# Side-chain changes in a minibinder against ribonuclease H

The target is ribonuclease H from the Patescibacteria group.

Target sequence: MKINQVLYVYTDGGARGNPGPAAIGVVISKAHNEQDGSIITRFGRRVGETTNNVAEYRAVIAALEFIATQKLPCQRINFFLDSQLVVSQLTGEFKIKQPHLRTLVDSVHALVRRLGTEVSFTHVSRSRNKHADELVNQALDDPDMTASA

Starting binder sequence: EFKFNIDLSKYGLNEKSLKLAEAVKRFMEKFVNQNPNVSREEMLEYYRELLDFVKAIGEDGVDLDMDADGEIDPKEVEKVLKIGLKEVLKRLQ

The predicted pose of the binder on its target:
């Protein structure tokens, strides 16, 4: 049963200004409660100039790409975000009127399909997403963490 | 009459999101006034959480449906409340 690996992924994205300099934060863990011994990876990087909502989506995409590229073994991926809008748009509970957000949702769904793994998205309070938030702030504060848009 | 003591100008809401936030506020104030057994403190905390959701709706120019008078379509208010109520119910378990 230890081969039935579940991944717990905490993501955050944010901008200083809306739009403004933006960054993402990702924490991938083997345990639901973010115990330090269970963390597989954590990373943050700038994603250029954009909005808070676009940054939130880009964090999810970056996590899915990491899982796919590193071929992390898992039967399920559980995402946790502190954006109710992004969660609700990914689950289909809230409509997407803007073409650029629809493109991001389609990218998430295409990555999920390619992985062939069960994926869920759950809203959590900001206080329960603090590690991902710290990575966003570190990326925005550190000039050596600059990444292309 | 119960009213939330909250300064919406601190939330960085655009014009349409402010209208949505005010409509949700009025609905929740009416609900509290009609249901004296509900915790006013819990309802205020819930409203603050809904403000983050309302802010996100407006931040990428997400267009809200308006009625014929230029007001927020009540269906938009209902969607925000339904999604947020689902989250509150999860916490009460």
């Amino acid at each position: 049963m230890k081969i039935n690996q579940v991944l717990y992924v905490y993501t955050d994205g944010g901008a200083r200004g809306n739009p403004g300099p933006a960054a993402i934060g990702v924490v991938i863990s083997k345990a639901h409660n973010e115990q330090d011994g269970s963390i597989i990876t954590r990373f943050g990087r700038r994603v250029g100039e954009t909005t808070n909502n676009v940054a939130e989506y880009r964090a999810v995409i970056a996590a899915l790409e990491f899982i796919a590229t590193q071929k992390l073994p898992c039967q399920r991926i559980n995402f946790f975000l502190d954006s109710q809008l992004v969660v609700s748009q990914l689950t289909g509970e809230f409509k997407i009127k803007q073409p650029h957000l629809r493109t991001l949702v389609d990218s998430v769904h295409a990555l999920v399909r390619r992985l062939g793994t069960e994926v869920s998205f759950t809203h959590v309070s900001r206080s329960r997403n603090k590690h991902a938030d710290e990575l966003v702030n570190q990326a925005l504060d550190d000039p050596d963490m600059t990444a292309s848009a | 009459e119960f009213k939330f003591n909250i300064d919406l100008s601190k939330y960085g809401l655009n014009e349409k999101s402010l209208k949505l936030a005010e409509a949700v506020k009025r609905f929740m104030e009416k609900f509290v006034n009609q249901n004296p057994n509900v915790s006013r403190e819990e309802m205020l905390e819930y409203y603050r959480e809904l403000l983050d959701f309302v802010k996100a709706i407006g931040e990428d120019g997400v267009d809200l449906d308006m009625d014929a008078d230029g007001e927020i379509d009540p269906k938009e208010v209902e969607k925000v409340l339904k999604i947020g109520l689902k989250e509150v119910l999860k916490r009460l378990q």

All structures and outcomes here are computed rather than measured, with effects on binding inferred from models of the complex.

## Design 1

With E59Q and D60E in a binder loop, the design ranks worse than the start. Originally, E59 hydrogen-bonds to target N18 and N52, and D60 to target T51 and N53. The variant cannot be placed reliably on the target. These polar contacts may be sensitive to charge or reach, but the changes are not separated.

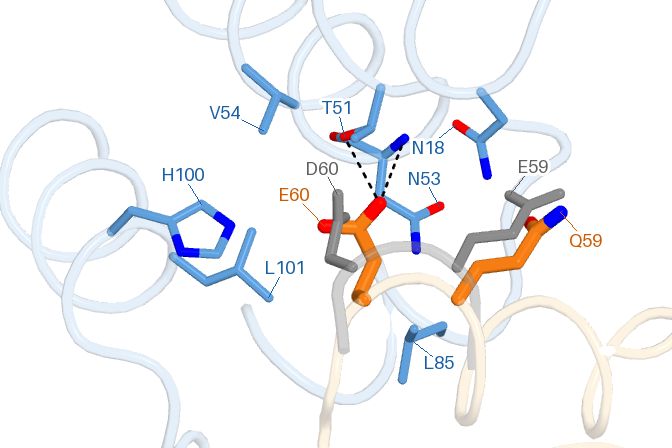
D60E and E59Q near target N18, T51 and N53, with old side chains gray, new ones orange and target residues blue. These views use one predicted model apiece and draw its polar contacts as dashes; the text follows the consensus of the predictions, so the two can differ.

## Design 2

A56S with D63Q also ranks worse. In binder helix 2, A56 rests against target L85 and bonds through its backbone to target N53, while the backbone of loop residue D63 bonds to target K97. Both changes could in principle preserve those bonds, so the contacts do not explain why the modelled complex becomes uncertain.

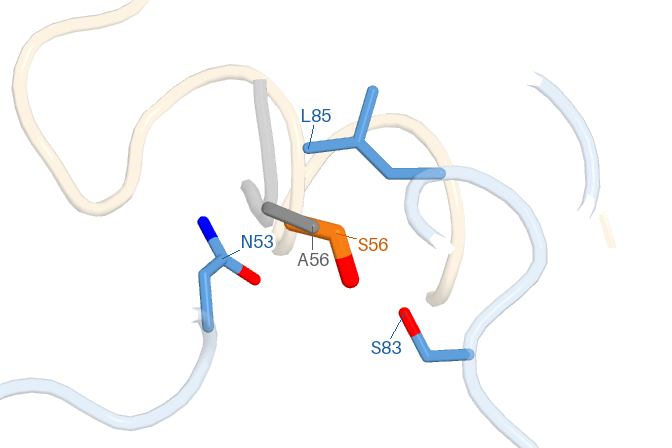
A56S beside target N53, S83 and L85.

## Design 3

D63F alone ranks worse than the running best, which is still the start. The backbone bond to target K97 can no longer be confirmed, as no dependable pose emerges. An uncharged aromatic ring may suit the neighborhood of this lysine less well than a carboxylate.

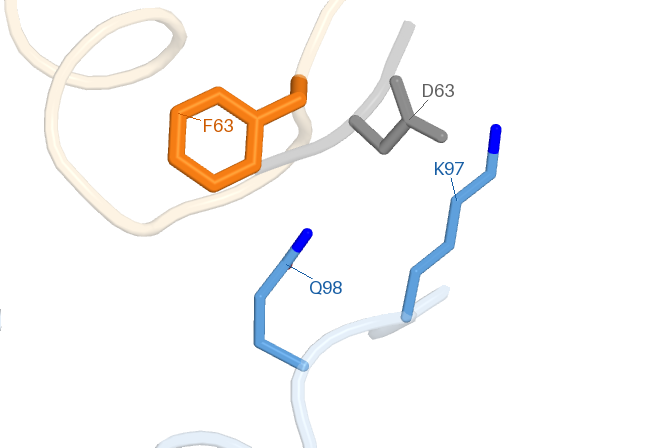
D63F beside target K97 and Q98.

## Design 4

Combining E59Y and E87V gives a worse rank and an unresolved binding position. Binder E87, in helix 3, only grazes target Q84 and H123. E59 is more engaged, with target N18 and N52, making the bulky tyrosine the likelier but unproven cause.

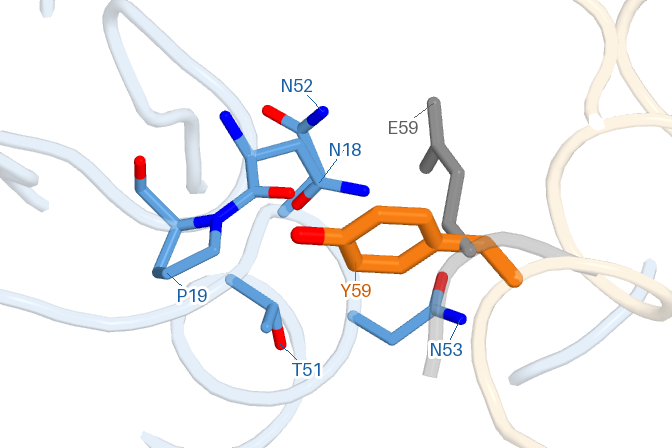
E59Y, laid onto the earlier pose, near target N18, N52 and N53.

## Design 5

I57H and G61Q together rank worse. Binder I57, in helix 2, lies against target F94, and the backbone of loop residue G61 bonds to target Q98. The new placement is uncertain. Histidine may weaken a hydrophobic contact, or glutamine may restrict a loop that needs glycine's flexibility.

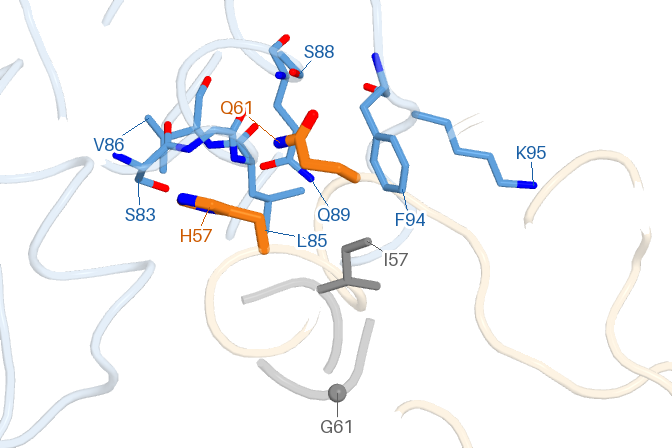
I57H and G61Q, laid onto the earlier pose, near target Q84, L85 and F94.

## Design 6

The design carrying K79R and K86I in helix 3 ranks worse, without a well-defined complex. Binder K79 had leaned on target F94, and K86 had formed a salt bridge with target E93. Isoleucine cannot supply that charge pair, though the arginine may also contribute.

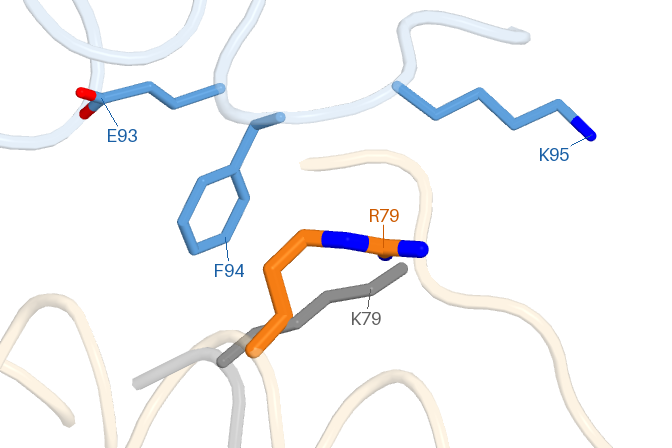
K79R beside target E93, F94 and K95.

## Design 7

A56E with V62D ranks far better and becomes the running best. Binder E56 retains the backbone bond to target N53 and the contact with L85. Its side chain also lies against target S83 and hydrogen-bonds to it and to the backbone of Q84 and L85. A carboxylate suits the beginning of a helix like this one, where backbone NH groups lack partners.

In the binder loop, V62 had brushed target Q98 and L101, and D62 brushes only Q98. The contacts thus point to E56, although neither change is tested alone.

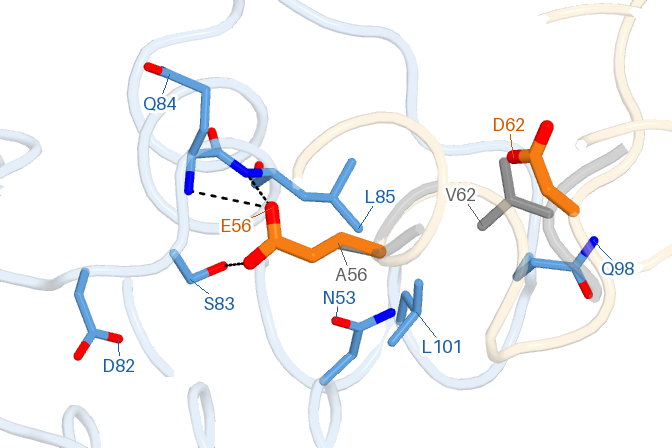
A56E and V62D with target N53, S83, Q84, L85 and Q98.

## Design 8

Adding F53N and D62L to design 7 ranks far worse, leaving the binder's position in doubt. Binder F53, in helix 2, had nestled against target Q84, L85 and F94, a largely hydrophobic patch that a small polar asparagine would probably cover poorly. D62L removes a charge from a residue only lightly touching target Q98, and its share is unknown.

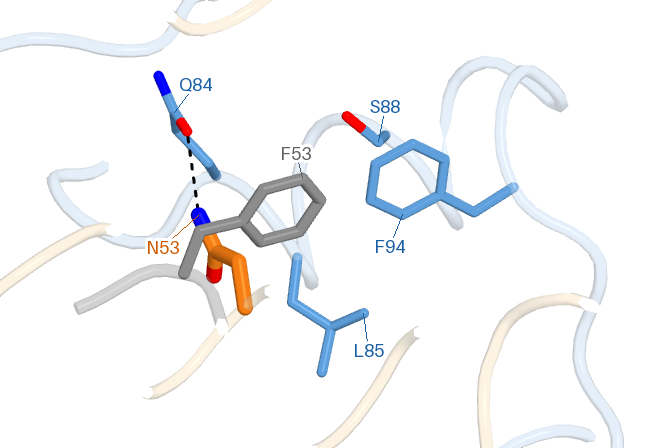
F53N facing target Q84, L85, S88 and F94.

## Design 9

E56K plus I57T ranks far worse, and no trustworthy pose is found. Lysine cannot accept the hydrogen bonds that binder E56 takes from the target's S83–L85 segment. Threonine offers target F94 less nonpolar surface than I57 does. Either loss could account for the result.

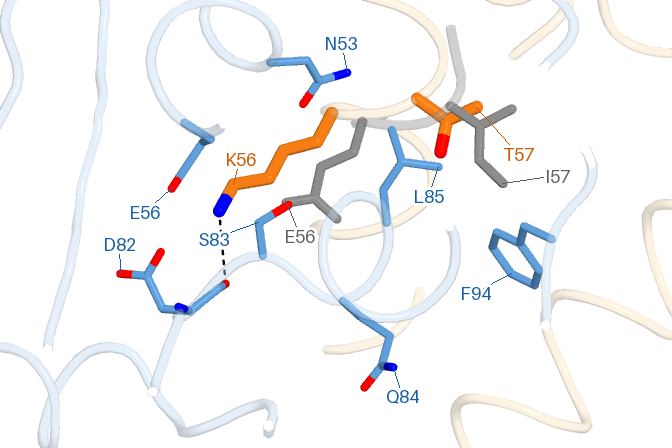
E56K and I57T near target S83, Q84, L85 and F94.

## Design 10

With E59D and D60H, the rank is far worse. In the running best, binder E59 bonds to target N18 and N52, while D60 bonds to target T51, N53 and H100 and touches L101. Shortening one acid and replacing the other with a ring plausibly disrupts this network, but the new model is too uncertain to show how.

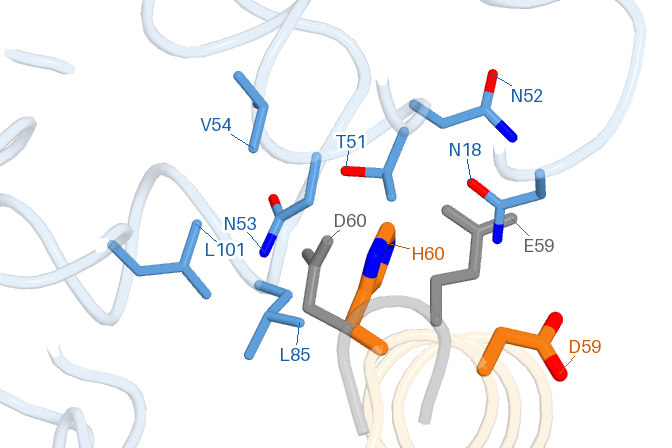
D60H and E59D near target N18, T51, N52 and N53.

## Design 11

F53W paired with E76M ranks far worse and yields no reliable arrangement. Tryptophan may be too large for the space binder F53 fills against target Q84, L85 and F94. Methionine also removes the charge behind a salt bridge between E76, in binder helix 3, and target K95.

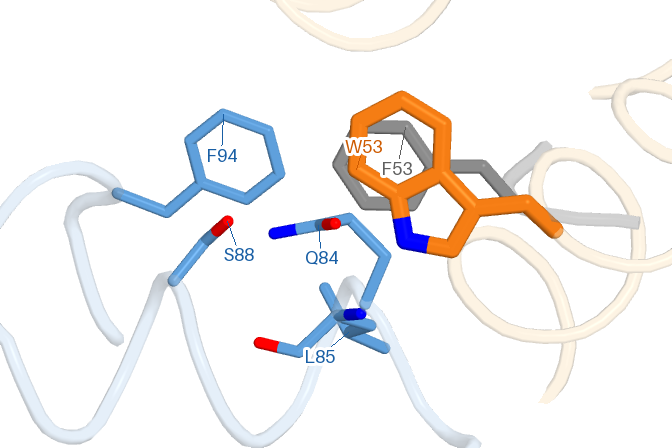
F53W facing target Q84, L85, S88 and F94.

## Design 12

F53Y and D63A give a design that ranks far worse, again with uncertain docking. Tyrosine adds a hydroxyl to the ring that meets target L85 and F94. Alanine removes the acid from a binder residue whose backbone bonds to target K97. Their effects cannot be told apart.

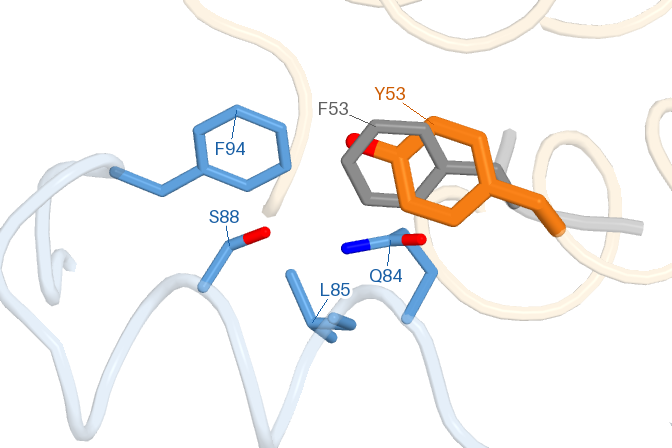
F53Y facing target Q84, L85, S88 and F94.

## Design 13

D63E on its own ranks better than design 7 and is carried forward as the running best. Binder D63 had offered only a backbone bond to target K97. E63 bonds through its backbone to target K95 instead, while its side chain hydrogen-bonds to the backbone of K97 and Q98 and lies along K97, Q98 and L101.

Nearby, the backbones of binder D62 and L64 gain bonds to target Q98 and K97, respectively, and E59 loses its backbone bond to target N18. The extra methylene apparently lets the carboxylate reach the target's main chain as the loop resettles.

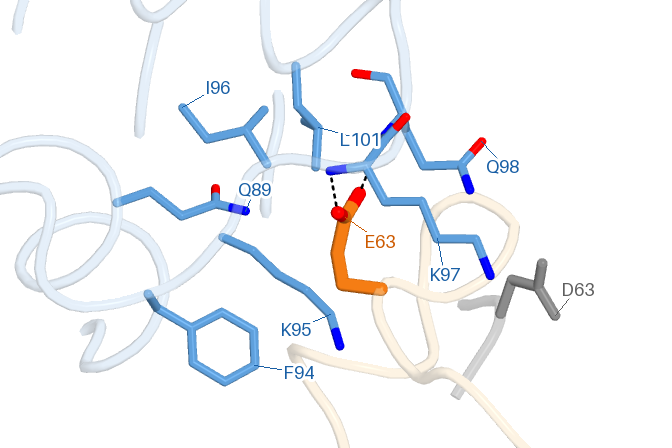
D63E, with the old binder laid onto the new pose, beside target K95, K97, Q98 and L101.

## Design 14

L13F with K25E ranks better still, and both changes join the running best. Neither binder position, 13 in a loop or 25 in helix 1, touches the target consistently before or after. The contacts do not explain the gain, which might involve the binder's own fold or net charge.

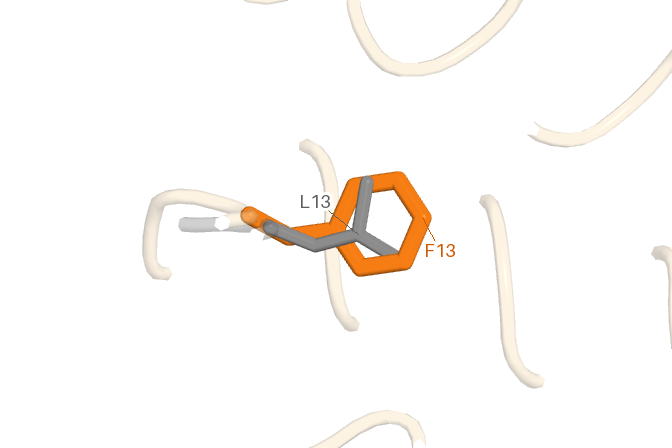
L13F, with no target residue close enough to be drawn.

## Design 15

F53G and G61S rank far worse than design 14, and the prediction fails to settle on a pose. Glycine removes the ring that covers target Q84, L85 and F94 and may loosen helix 2. Serine could separately strain the binder loop where G61 bonds to target Q98.

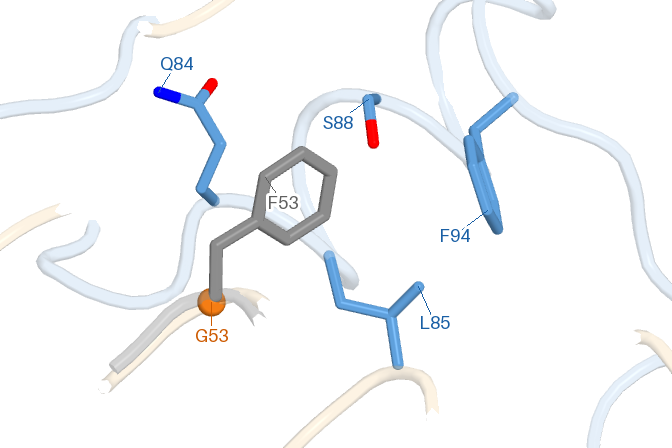
F53G, laid onto the earlier pose, facing target Q84, L85 and F94.

## Design 16

Introducing D60F and L64Y makes the rank far worse and the interface indeterminate. Phenylalanine cannot reproduce the hydrogen bonds from binder D60 to target T51, N53 and H100. L64 bonds to target K97 through its backbone, so any effect of tyrosine there is harder to infer.

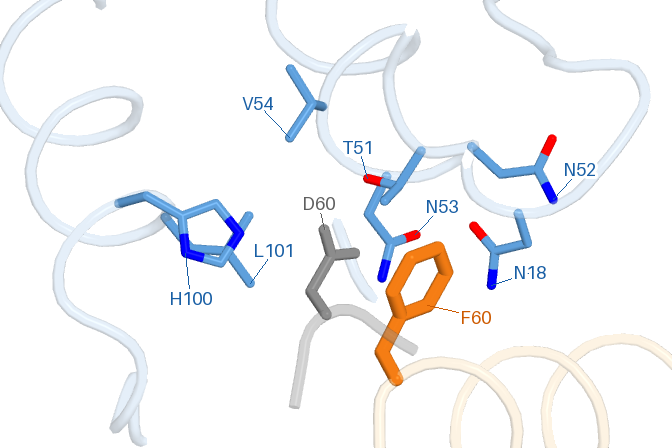
D60F near target T51, N53, H100 and L101.

## Design 17

The pairing of F53L and E76R ranks far worse, with no credible placement. Leucine is hydrophobic but lacks the flat ring that binder F53 presents to target L85 and F94. Arginine puts a positive charge where E76 paired with target K95, so repulsion is an equally plausible cause.

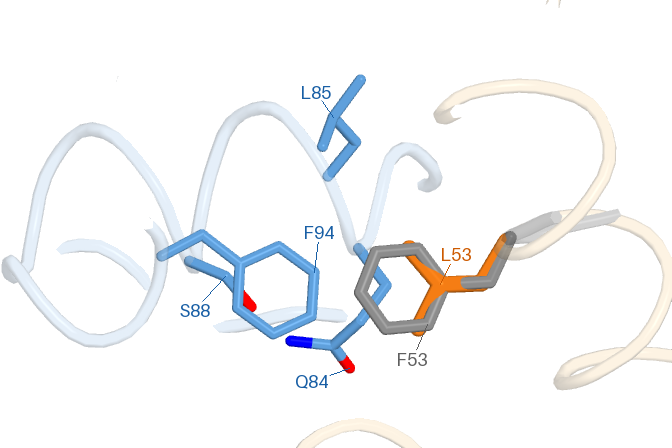
F53L facing target Q84, L85, S88 and F94.

## Design 18

D60S alone ranks worse than the running best. Where binder D60 bonded to target T51, N53 and H100 and touched L101, S60 makes just a backbone bond to N53. Binder E56, D62 and E63 lose their backbone bonds to target N53, Q98 and K95, respectively. D62 gains a contact with target K97 and E63 a backbone bond to it, evidently without compensating. The aspartate seems to hold the surrounding loop in register.

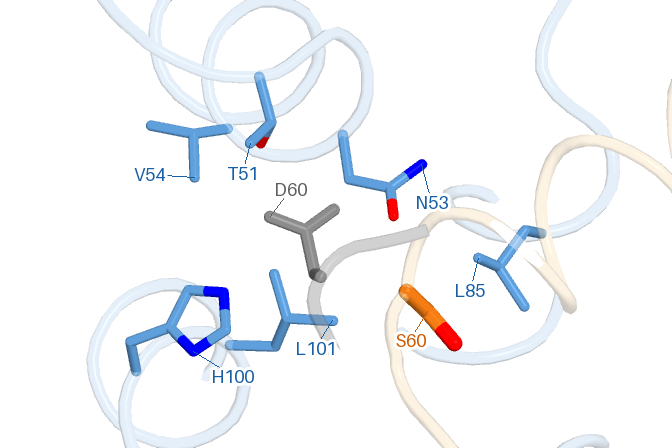
D60S near target T51, N53, H100 and L101.

## The best design and what the target favors

Design 14 is the best overall, carrying L13F, K25E, A56E, V62D and D63E. It ranks far better than the start, and its interface is predicted with confidence.

Final binder sequence: EFKFNIDLSKYGFNEKSLKLAEAVERFMEKFVNQNPNVSREEMLEYYRELLDFVKEIGEDGDELDMDADGEIDPKEVEKVLKIGLKEVLKRLQ

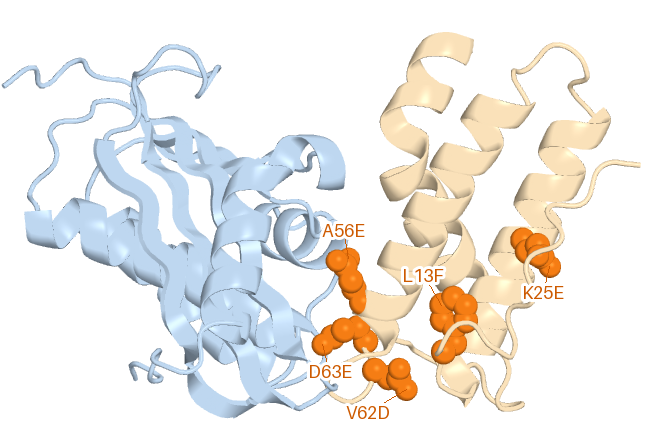
The final complex, with the target pale blue, the binder pale orange and side chains that differ from the start as orange spheres.

The predictions favor a hydrophobic contact bordered by well-placed acids. Binder F53 covers target Q84, L85 and F94, with I57, K79 and I83 also meeting F94. Every design replacing F53 ranks far worse, though each includes a second change.

Among the acids, the models favor glutamate at binder position 56 to meet target S83–L85, aspartate at 60 for target T51, N53 and H100, and glutamate at 63 to reach the backbone of target K97 and Q98. Single changes support the choices at 60 and 63. Binder E59 bonds to target N52 and N53, and the main chain from G61 to L64 pairs with target K95, K97 and Q98. Salt bridges join binder D65, E76 and K86 to target K97, K95 and E93, respectively.

The predictions argue against aromatic rings in place of the loop's interface acids and against serine at 60. Less directly, they disfavor replacing F53 or G61, putting polar residues at 57, and removing or reversing the charges at 56, 76 and 86.